# Substitutions in a nanobody designed against YdaF

The target is the putative ribosomal N-acetyltransferase YdaF from Actinomycetes.

Target sequence: MDTLADGVVTLVRWRPDHRDVQVETVVGSLDHLAAWMPWAIDGYDQAKGDEFLARAAAQWESGEEYNYAIYSPDAELAGSCGLMRREDGWEIGYWLAKSQTGKGYVTRASALLVALAWRLGASQVLIKHDARNVRSGAVPERLGFARAGEEKAEGRLPSACSGVNVVWRLERAG

Starting nanobody, numbered sequentially along the chain: DVQLQESGGGLVQAGGSLRLSCAASGSISSIDFFGWWRQAPGKEREFVARITKTGSIYLADSVKGRFTISIDSAENTLALQMNRLKPEDTAVYYCFALASGKYWGQGTQVTVSS

Predicted complex (target, then binder):
């Protein structure tokens, strides 16, 4: 499960040697990411990249989160996605570089993570997005998730966000 | 460190076939996927095909139905079977591996005469 792929995207387990490409990708899309992602509001640098990769490695070993780099078919780092353990299953999170949006990469990556969640024995998968992030909301809709409610966002609010998260749920068939 | 060595290029008439091979050595256990890219004179290098270690394949639209990519994991060799070749396929073909970074072979020339 260190590598997942379909006919377009390749998901690879984040490793410490990804630091430079990860930081470069976040920094190159910082205005876009900071508008939606709380962790990007105050900028990004090599120290934050190292902290993310160290945390991703620890969470992988504990089984709390499985975080992947998303690679395009032409081997460009497109973004990040992961499974985050929850009480009754898993939640999927993701972000893309600005130049890599609109190409279906997150939908494909999320489908691979749903399949992984089923292999891990989960009964359900969640996707959450800010209510104003309509592009992110199209992902669970395409994958057949059902709207399961709304919840108030916690913490610092990015400039584009409403502060209300839409919750989507997919339950395992059978 | 990954080393990649292509072979099998050459001159062929339009409609013909060639099979390229790429031998991989070095730190090959860390490779996430292999591929082929090509560069025609005066153009930028472009994607042709990718295959993961689990056999997931992606082909560029311009070569779908004509090219096939495969990997022999026992020999650590990547192959590109090129059928129904066109003059537009003339290029230097590069073997590629993604691991901690991007690794390229030295390239092999494919020339398709009209």
């Amino acid at each position: 499960m260190d590598t997942l792929a379909d006919g377009v995207v390749t998901l690879v387990r984040w490793r410490p040697d990804h630091r430079d490409v990860q930081v470069e990708t976040v920094v190159g899309s910082l205005d876009h990411l900071a508008a939606w992602m709380p962790w990007a509001i105050d900028g990004y640098d090599q120290a934050k990249g190292d902290e993310f990769l160290a945390r991703a490695a620890a969470q992988w070993e504990s089984g709390e989160e499985y975080n992947y780099a998303i690679y395009s078919p032409d081997a460009e780092l497109a973004g990040s996605c992961g499974l985050m353990r929850r009480e009754d299953g898993w939640e999927i999170g993701y972000w893309l570089a600005k130049s890599q949006t609109g190409k279906g990469y997150v939908t494909r990556a999320s489908a691979l993570l749903v399949a992984l969640a089923w292999r891990l024995g989960a009964s359900q998968v969640l996707i959450k997005h800010d209510a104003r992030n309509v592009r992110s909301g199209a992902v669970p809709e395409r994958l057949g998730f059902a709207r399961a409610g709304e919840e108030k966002a916690e913490g610092r609010l990015p400039s584009a966000c409403s502060g209300v998260n839409v919750v989507w749920r997919l339950e395992r068939a059978g | 460190d990954v080393q990649l060595q292509e072979s099998g290029g050459g001159l062929v008439q339009a409609g013909g076939s060639l099979r390229l091979s790429c031998a991989a050595s070095g730190s090959i256990s860390s490779i996430d996927f292999f591929g082929w890219w090509r560069q025609a004179p005066g153009k930028e290098r472009e994607f042709v095909a990718r295959i993961t270690k689990t056999g997931s394949i992606y082909l560029a639209d311009s070569v779908k139905g004509r090219f096939t990519i495969s990997i022999d994991s026992a020999e650590n060799t990547l192959a590109l079977q090129m059928n129904r070749l066109k003059p537009e396929d003339t290029a230097v073909y590069y073997c590629f591996a993604l691991a901690s970074g991007k690794y390229w072979g030295q390239g092999t020339q494919v020339t398709v005469s009209s």

All structures and binding effects here are computed predictions, so experiments might show something different.

## Design 1: p.Thr52Asn and p.Ser56Asn

The p.Thr52Asn, p.Ser56Asn variant is predicted to be a far weaker binder than the starting nanobody. In the binder's CDR2, Thr52 originally rests against target Ala5, and Ser56 hydrogen-bonds to the backbone of target Asp6. The variant has no reliable bound structure, so neither asparagine can be singled out as the cause.

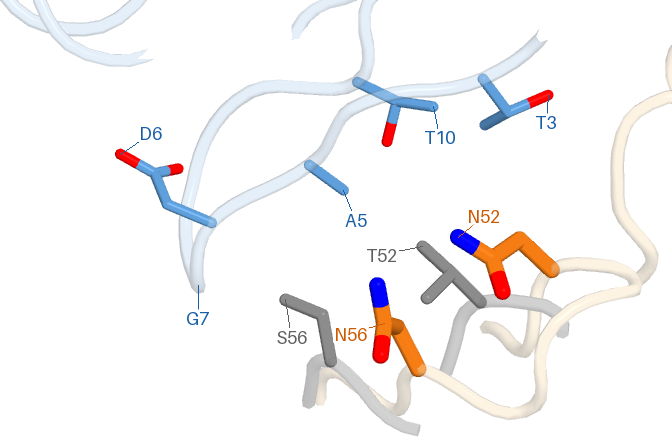
Binder substitutions p.Thr52Asn and p.Ser56Asn, with old side chains in gray, new ones in orange, and target Thr3, Ala5, Asp6, Gly7 and Thr10 in blue. These views use one predicted model apiece and draw its polar contacts as dashes; the text counts only contacts that most of the models share.

## Design 2: p.Asp32Ala and p.Ser56Gln

Together, p.Asp32Ala and p.Ser56Gln are predicted to weaken binding relative to the start. Binder Asp32, in CDR1, hydrogen-bonds to target Thr3, lies against Val12 and forms a salt bridge with Arg15. Alanine cannot supply those polar interactions, and glutamine is much longer than the serine it replaces. Where either ends up is uncertain.

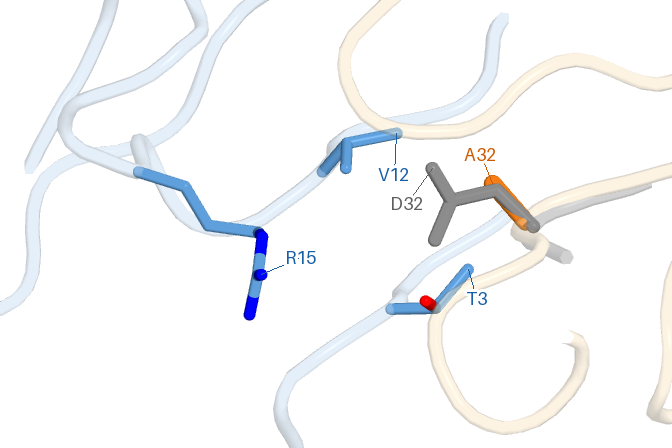
Binder p.Asp32Ala with target Thr3, Val12 and Arg15.

## Design 3: p.Asp32Asn and p.Lys102Arg

With p.Asp32Asn and p.Lys102Arg, predicted engagement with the target fades sharply. Both alter salt-bridging residues: binder Asp32 pairs with target Arg15, and CDR3 Lys102 with target Glu76. Asparagine removes a charge, while arginine keeps one but changes its shape. No dependable complex emerges to show which matters.

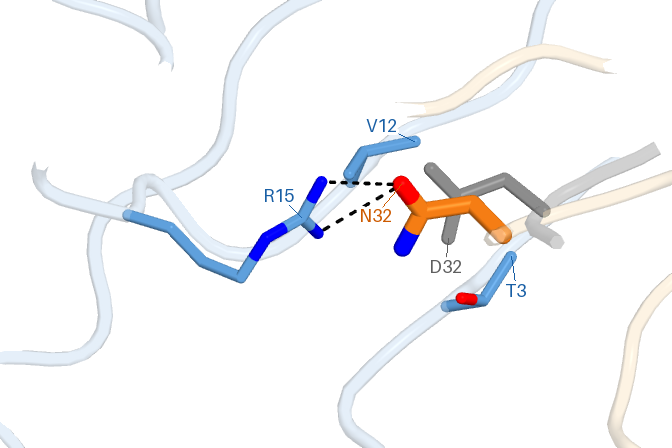
Binder p.Asp32Asn beside target Thr3, Val12 and Arg15.

## Design 4: p.Phe33Tyr and p.Ser100Ile

Introduced into the starting nanobody, p.Phe33Tyr and p.Ser100Ile produce a large loss in modelled binding. CDR1 Phe33 sits against target Thr10 and Ala75, and CDR3 Ser100 against target Asp17. The added hydroxyl may crowd the first site, and isoleucine may be a poor neighbor for a carboxylate, but the variant's placement is too uncertain to tell.

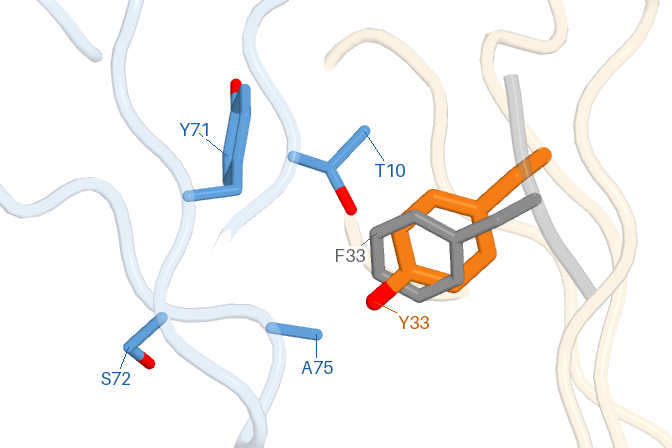
Binder p.Phe33Tyr with target Thr10, Tyr71, Ser72 and Ala75.

## Design 5: p.Arg50Glu and p.Tyr58Gln

Predicted affinity after p.Arg50Glu and p.Tyr58Gln stands far below that of the start. In CDR2, Arg50 hydrogen-bonds to the target backbone at Asp6 and Val8, while Tyr58 covers target Gly7, Val8 and Pro73. Glutamate cannot donate hydrogen bonds as arginine does, and glutamine lacks the ring. Either could contribute, though no trustworthy structure confirms it.

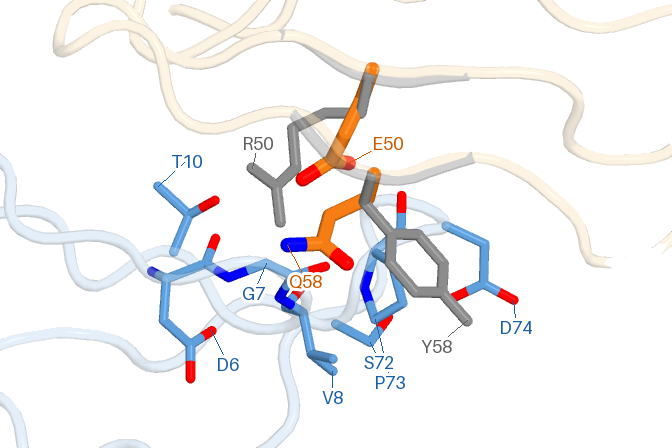
Binder p.Arg50Glu and p.Tyr58Gln, overlaid on the earlier design's pose, with target residues including Asp6, Gly7, Val8 and Pro73.

## Design 6: p.Thr52Asn and p.Ile57Thr

The p.Thr52Asn, p.Ile57Thr variant is expected to bind much more weakly than the start. Binder Thr52 leans on target Ala5, whereas Ile57, also in CDR2, only grazes target Gly7. These modest contacts do not explain so large a loss, and the variant cannot be placed with confidence.

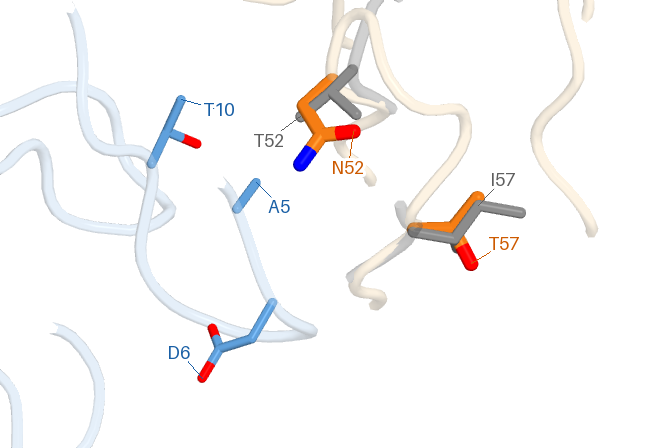
Binder p.Thr52Asn and p.Ile57Thr, overlaid on the earlier design's pose, with target Ala5, Asp6 and Thr10.

## Design 7: p.Asp32Pro and p.Tyr58Asn

In the calculations, p.Asp32Pro with p.Tyr58Asn greatly weakens binding. The binder gives up both the charge facing target Arg15 and the ring over target Gly7, Val8 and Pro73. Proline might also distort CDR1, although the bound arrangement is unresolved.

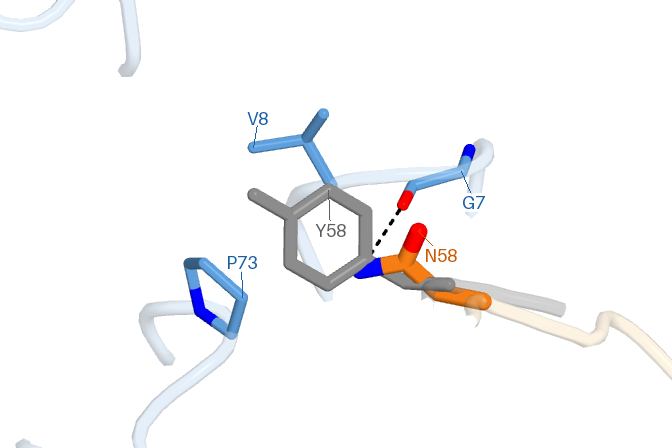
Binder p.Tyr58Asn with target Gly7, Val8 and Pro73.

## Design 8: p.Thr52Ile and p.Tyr58Leu

With p.Thr52Ile and p.Tyr58Leu, predicted engagement remains about steady. Binder Ile52 meets target Thr3 instead of Ala5, and Leu58 retains only target Gly7. Hydrogen bonds from binder Arg50 and Ser56 to the target backbone at Val8 and Asp6, respectively, disappear. New ones join the binder's Ser30 backbone to target Arg15, Asp32 to target His18, and Arg50 to target Thr10. Gains and losses plausibly cancel, and the start remains the best design so far.

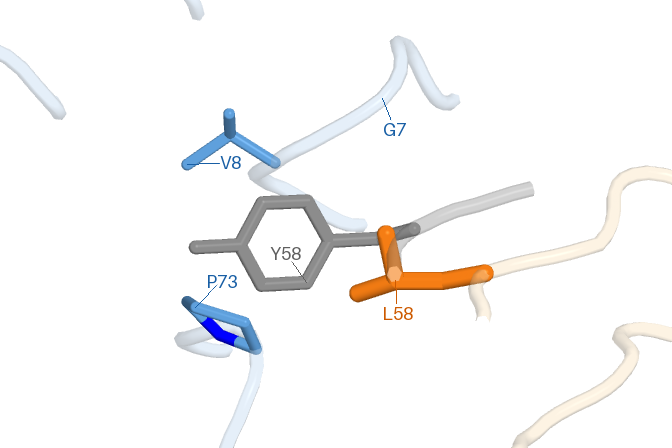
Binder p.Tyr58Leu beside target Gly7, Val8 and Pro73.

## Design 9: p.Asp32Ala and p.Ser56Asn

Introduced into the start, p.Asp32Ala and p.Ser56Asn produce a gain in predicted binding. Binder Ala32 loses the aspartate's polar interactions and only brushes target Thr3, Thr10 and Val12. Asn56 trades serine's hydrogen bond for packing against target Ala5 and Asp6. In CDR3, Leu98 now reaches target Ala75, and Ser100 hydrogen-bonds to target Asp17 and contacts His18.

Design 2 differs only in having glutamine at binder position 56, so asparagine is preferred in this setting, perhaps because the shorter amide fits the target surface better. Both substitutions carry forward.

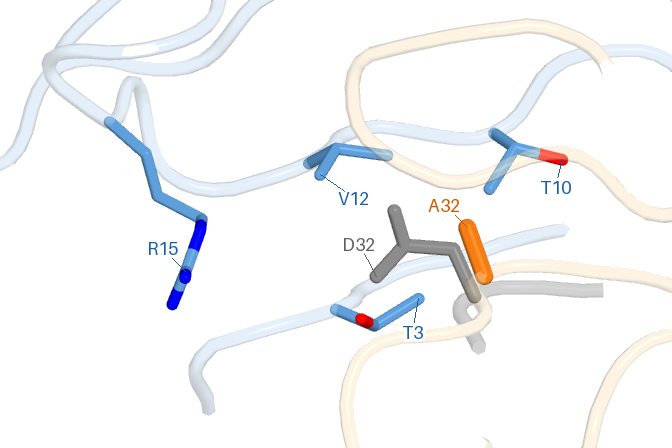
Binder p.Asp32Ala with target Thr3, Thr10, Val12 and Arg15.

## Design 10: p.Arg50His and p.Ala99Ser

Computed affinity after p.Arg50His and p.Ala99Ser falls far below that of design 9, the best design so far. Histidine is probably too short to reproduce binder Arg50's bonds to the target backbone at Asp6 and Val8. CDR3 Ala99 only skims target His18 and Tyr71, but without a convincing complex its replacement cannot be assumed harmless.

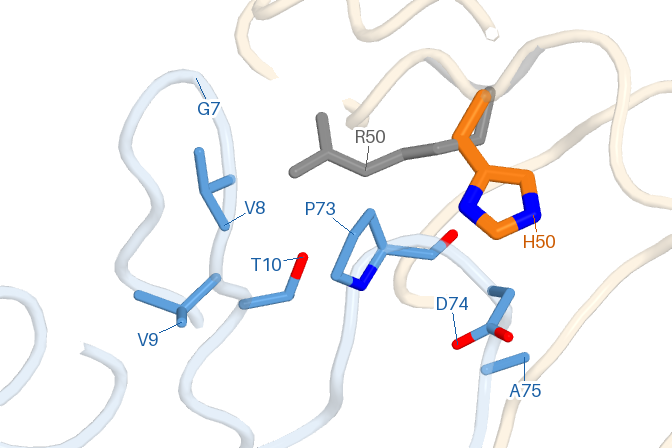
Binder p.Arg50His, overlaid on the earlier design's pose, with target residues including Gly7, Val8, Thr10 and Pro73.

## Design 11: p.Arg50Lys and p.Thr52Ser

The p.Arg50Lys, p.Thr52Ser variant is predicted to be a far weaker binder than design 9. There, binder Thr52 makes only glancing contact with target Ala5 and Thr10. Lysine preserves Arg50's charge but lacks its branched hydrogen-bonding group, which suggests that charge alone may not satisfy the target backbone. The accompanying serine and an uncertain structure keep that reading tentative.

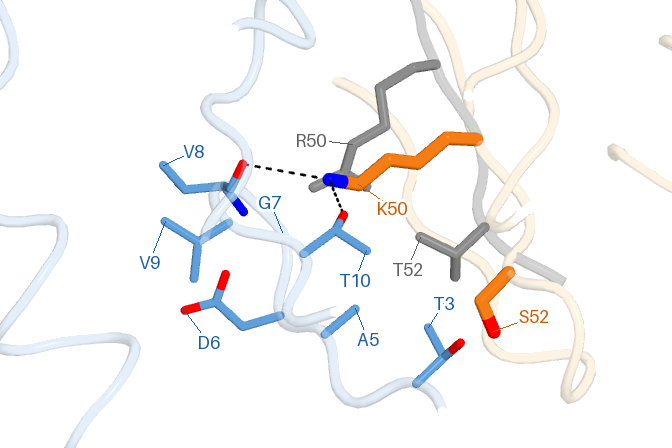
Binder p.Arg50Lys and p.Thr52Ser with target residues including Ala5, Asp6, Val8 and Thr10.

## Design 12: p.Phe33Ile and p.Ala99Arg

Added to design 9, p.Phe33Ile and p.Ala99Arg are predicted to strengthen binding. Binder Ile33 keeps the contacts with target Thr10 and Ala75, while Arg99 forms a salt bridge with target Asp17. Binder Thr52 and Thr54 settle against target Ala5 and Thr3, respectively, although Tyr58 leaves target Val8 and Leu98 leaves target Ala75. Both the charge pairing and the repacking may help, and this becomes the best design so far.

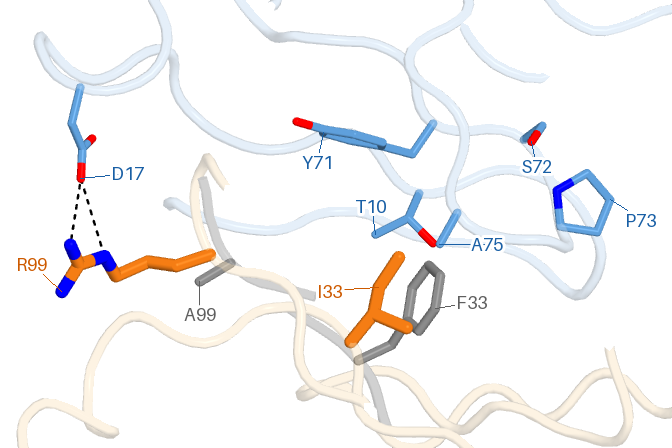
Binder p.Phe33Ile and p.Ala99Arg with target residues including Thr10, Asp17, Tyr71 and Ala75.

## Design 13: p.Thr52Asn and p.Gly101Leu

With p.Thr52Asn and p.Gly101Leu, predicted engagement intensifies greatly over design 12. Binder Asn52 replaces packing against target Ala5 and Thr10 with a hydrogen bond to Thr10. CDR3 Leu101 just reaches target Asp17, where glycine makes no lasting contact. Binder Asn56 shifts from target Ala5 to Gly7 and Ser100 gains target Arg15, while Thr54 loses target Thr3 and Arg99 loses its salt bridge.

The new hydrogen bond may help, as may a stiffer CDR3 without glycine. Since p.Thr52Asn also appears in the large losses of designs 1 and 6, its value probably depends on the surrounding sequence. Both substitutions are kept.

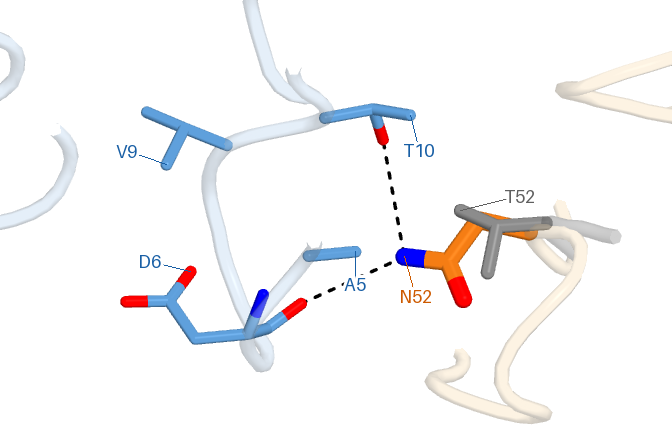
Binder p.Thr52Asn with target Ala5, Asp6, Val9 and Thr10.

## Design 14: p.Ala32Gln and p.Ile57Thr

Introduced into design 13, p.Ala32Gln and p.Ile57Thr produce a large loss in predicted binding. Binder Gln32 stays against target Val12 and adds a hydrogen bond to Thr3, while Thr57 loses isoleucine's faint contact with target Gly7. Binder Arg99 regains its salt bridge, and the Ser100 backbone bonds to target Tyr71. However, binder Ile33, Arg50 and Lys53 lose their packing against target Ala75, Pro73 and Thr3, respectively, which may outweigh the polar gains. Neither substitution is kept.

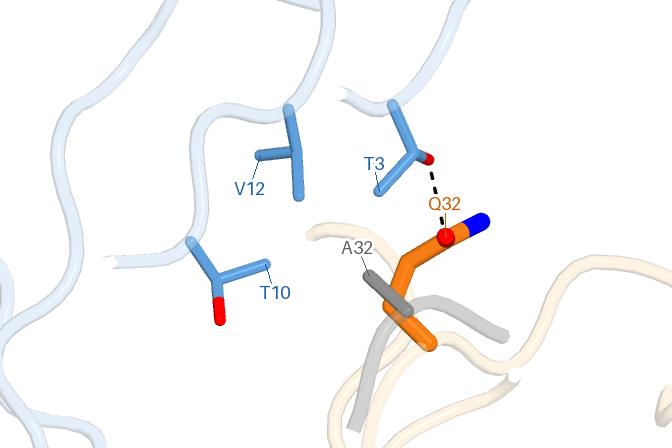
Binder p.Ala32Gln with target Thr3, Thr10 and Val12.

## Design 15: p.Asn56Val and p.Leu101Val

Modelled affinity after p.Asn56Val and p.Leu101Val stands far below that of design 13. Where binder Asn56 nestles against target Asp6 and Gly7, valine makes only marginal contact, and Val101 has no consistent partner. Binder Asn52 loses its hydrogen bond to target Thr10, Ile33 leaves target Ala75, and framework Phe47 leaves target Asp74. A hydrogen bond from binder Arg50 to target Thr10 and the restored Arg99 salt bridge apparently do not compensate.

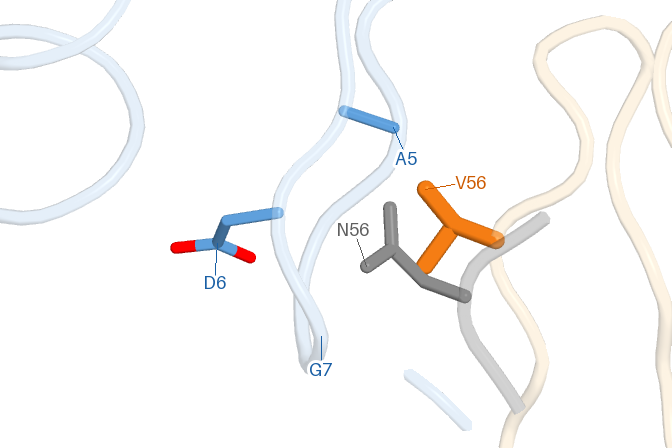
Binder p.Asn56Val with target Ala5, Asp6 and Gly7.

## What the predictions favor

The best design overall is design 13, predicted to bind far better than the start, with a confidently modelled interface. It carries p.Asp32Ala, p.Phe33Ile, p.Thr52Asn, p.Ser56Asn, p.Ala99Arg and p.Gly101Leu.

Final sequence: DVQLQESGGGLVQAGGSLRLSCAASGSISSIAIFGWWRQAPGKEREFVARINKTGNIYLADSVKGRFTISIDSAENTLALQMNRLKPEDTAVYYCFALRSLKYWGQGTQVTVSS

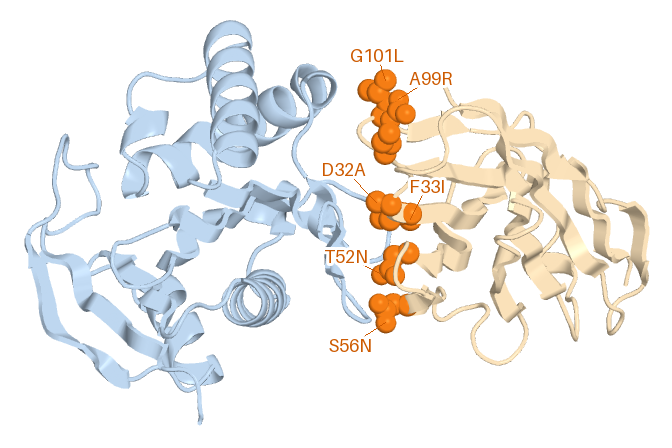
The final complex, with the target in pale blue, the binder in pale orange, and side chains that differ from the start as orange spheres.

The predictions favor hydrophobic and aromatic side chains over the target stretch from Tyr71 to Ala75, supplied by binder Ile33, Tyr58, Phe96 and Leu98 together with framework Trp37 and Phe47. In CDR2, they favor polar groups of suitable reach: Arg50 bonding to the target backbone at Val8 and Pro73, Asn52 bonding to target Thr10, and Asn56 lying against target Asp6 and Gly7. A small Ala32 suffices against target Val12. In CDR3, Arg99 and Ser100 meet target Arg15, Ser100 also hydrogen-bonds to target Asp17, and Lys102 pairs with target Glu76.

The predictions disfavor every tested design that replaces binder Arg50 or introduces Thr57, along with those carrying glutamine or valine at 56 or an amide at 58, though paired substitutions leave most individual effects uncertain. They also argue against trading packing for polar contacts: the salt bridge from binder Arg99 to target Asp17 is absent from the best design, yet present in much poorer variants that lose Ile33's contact with target Ala75.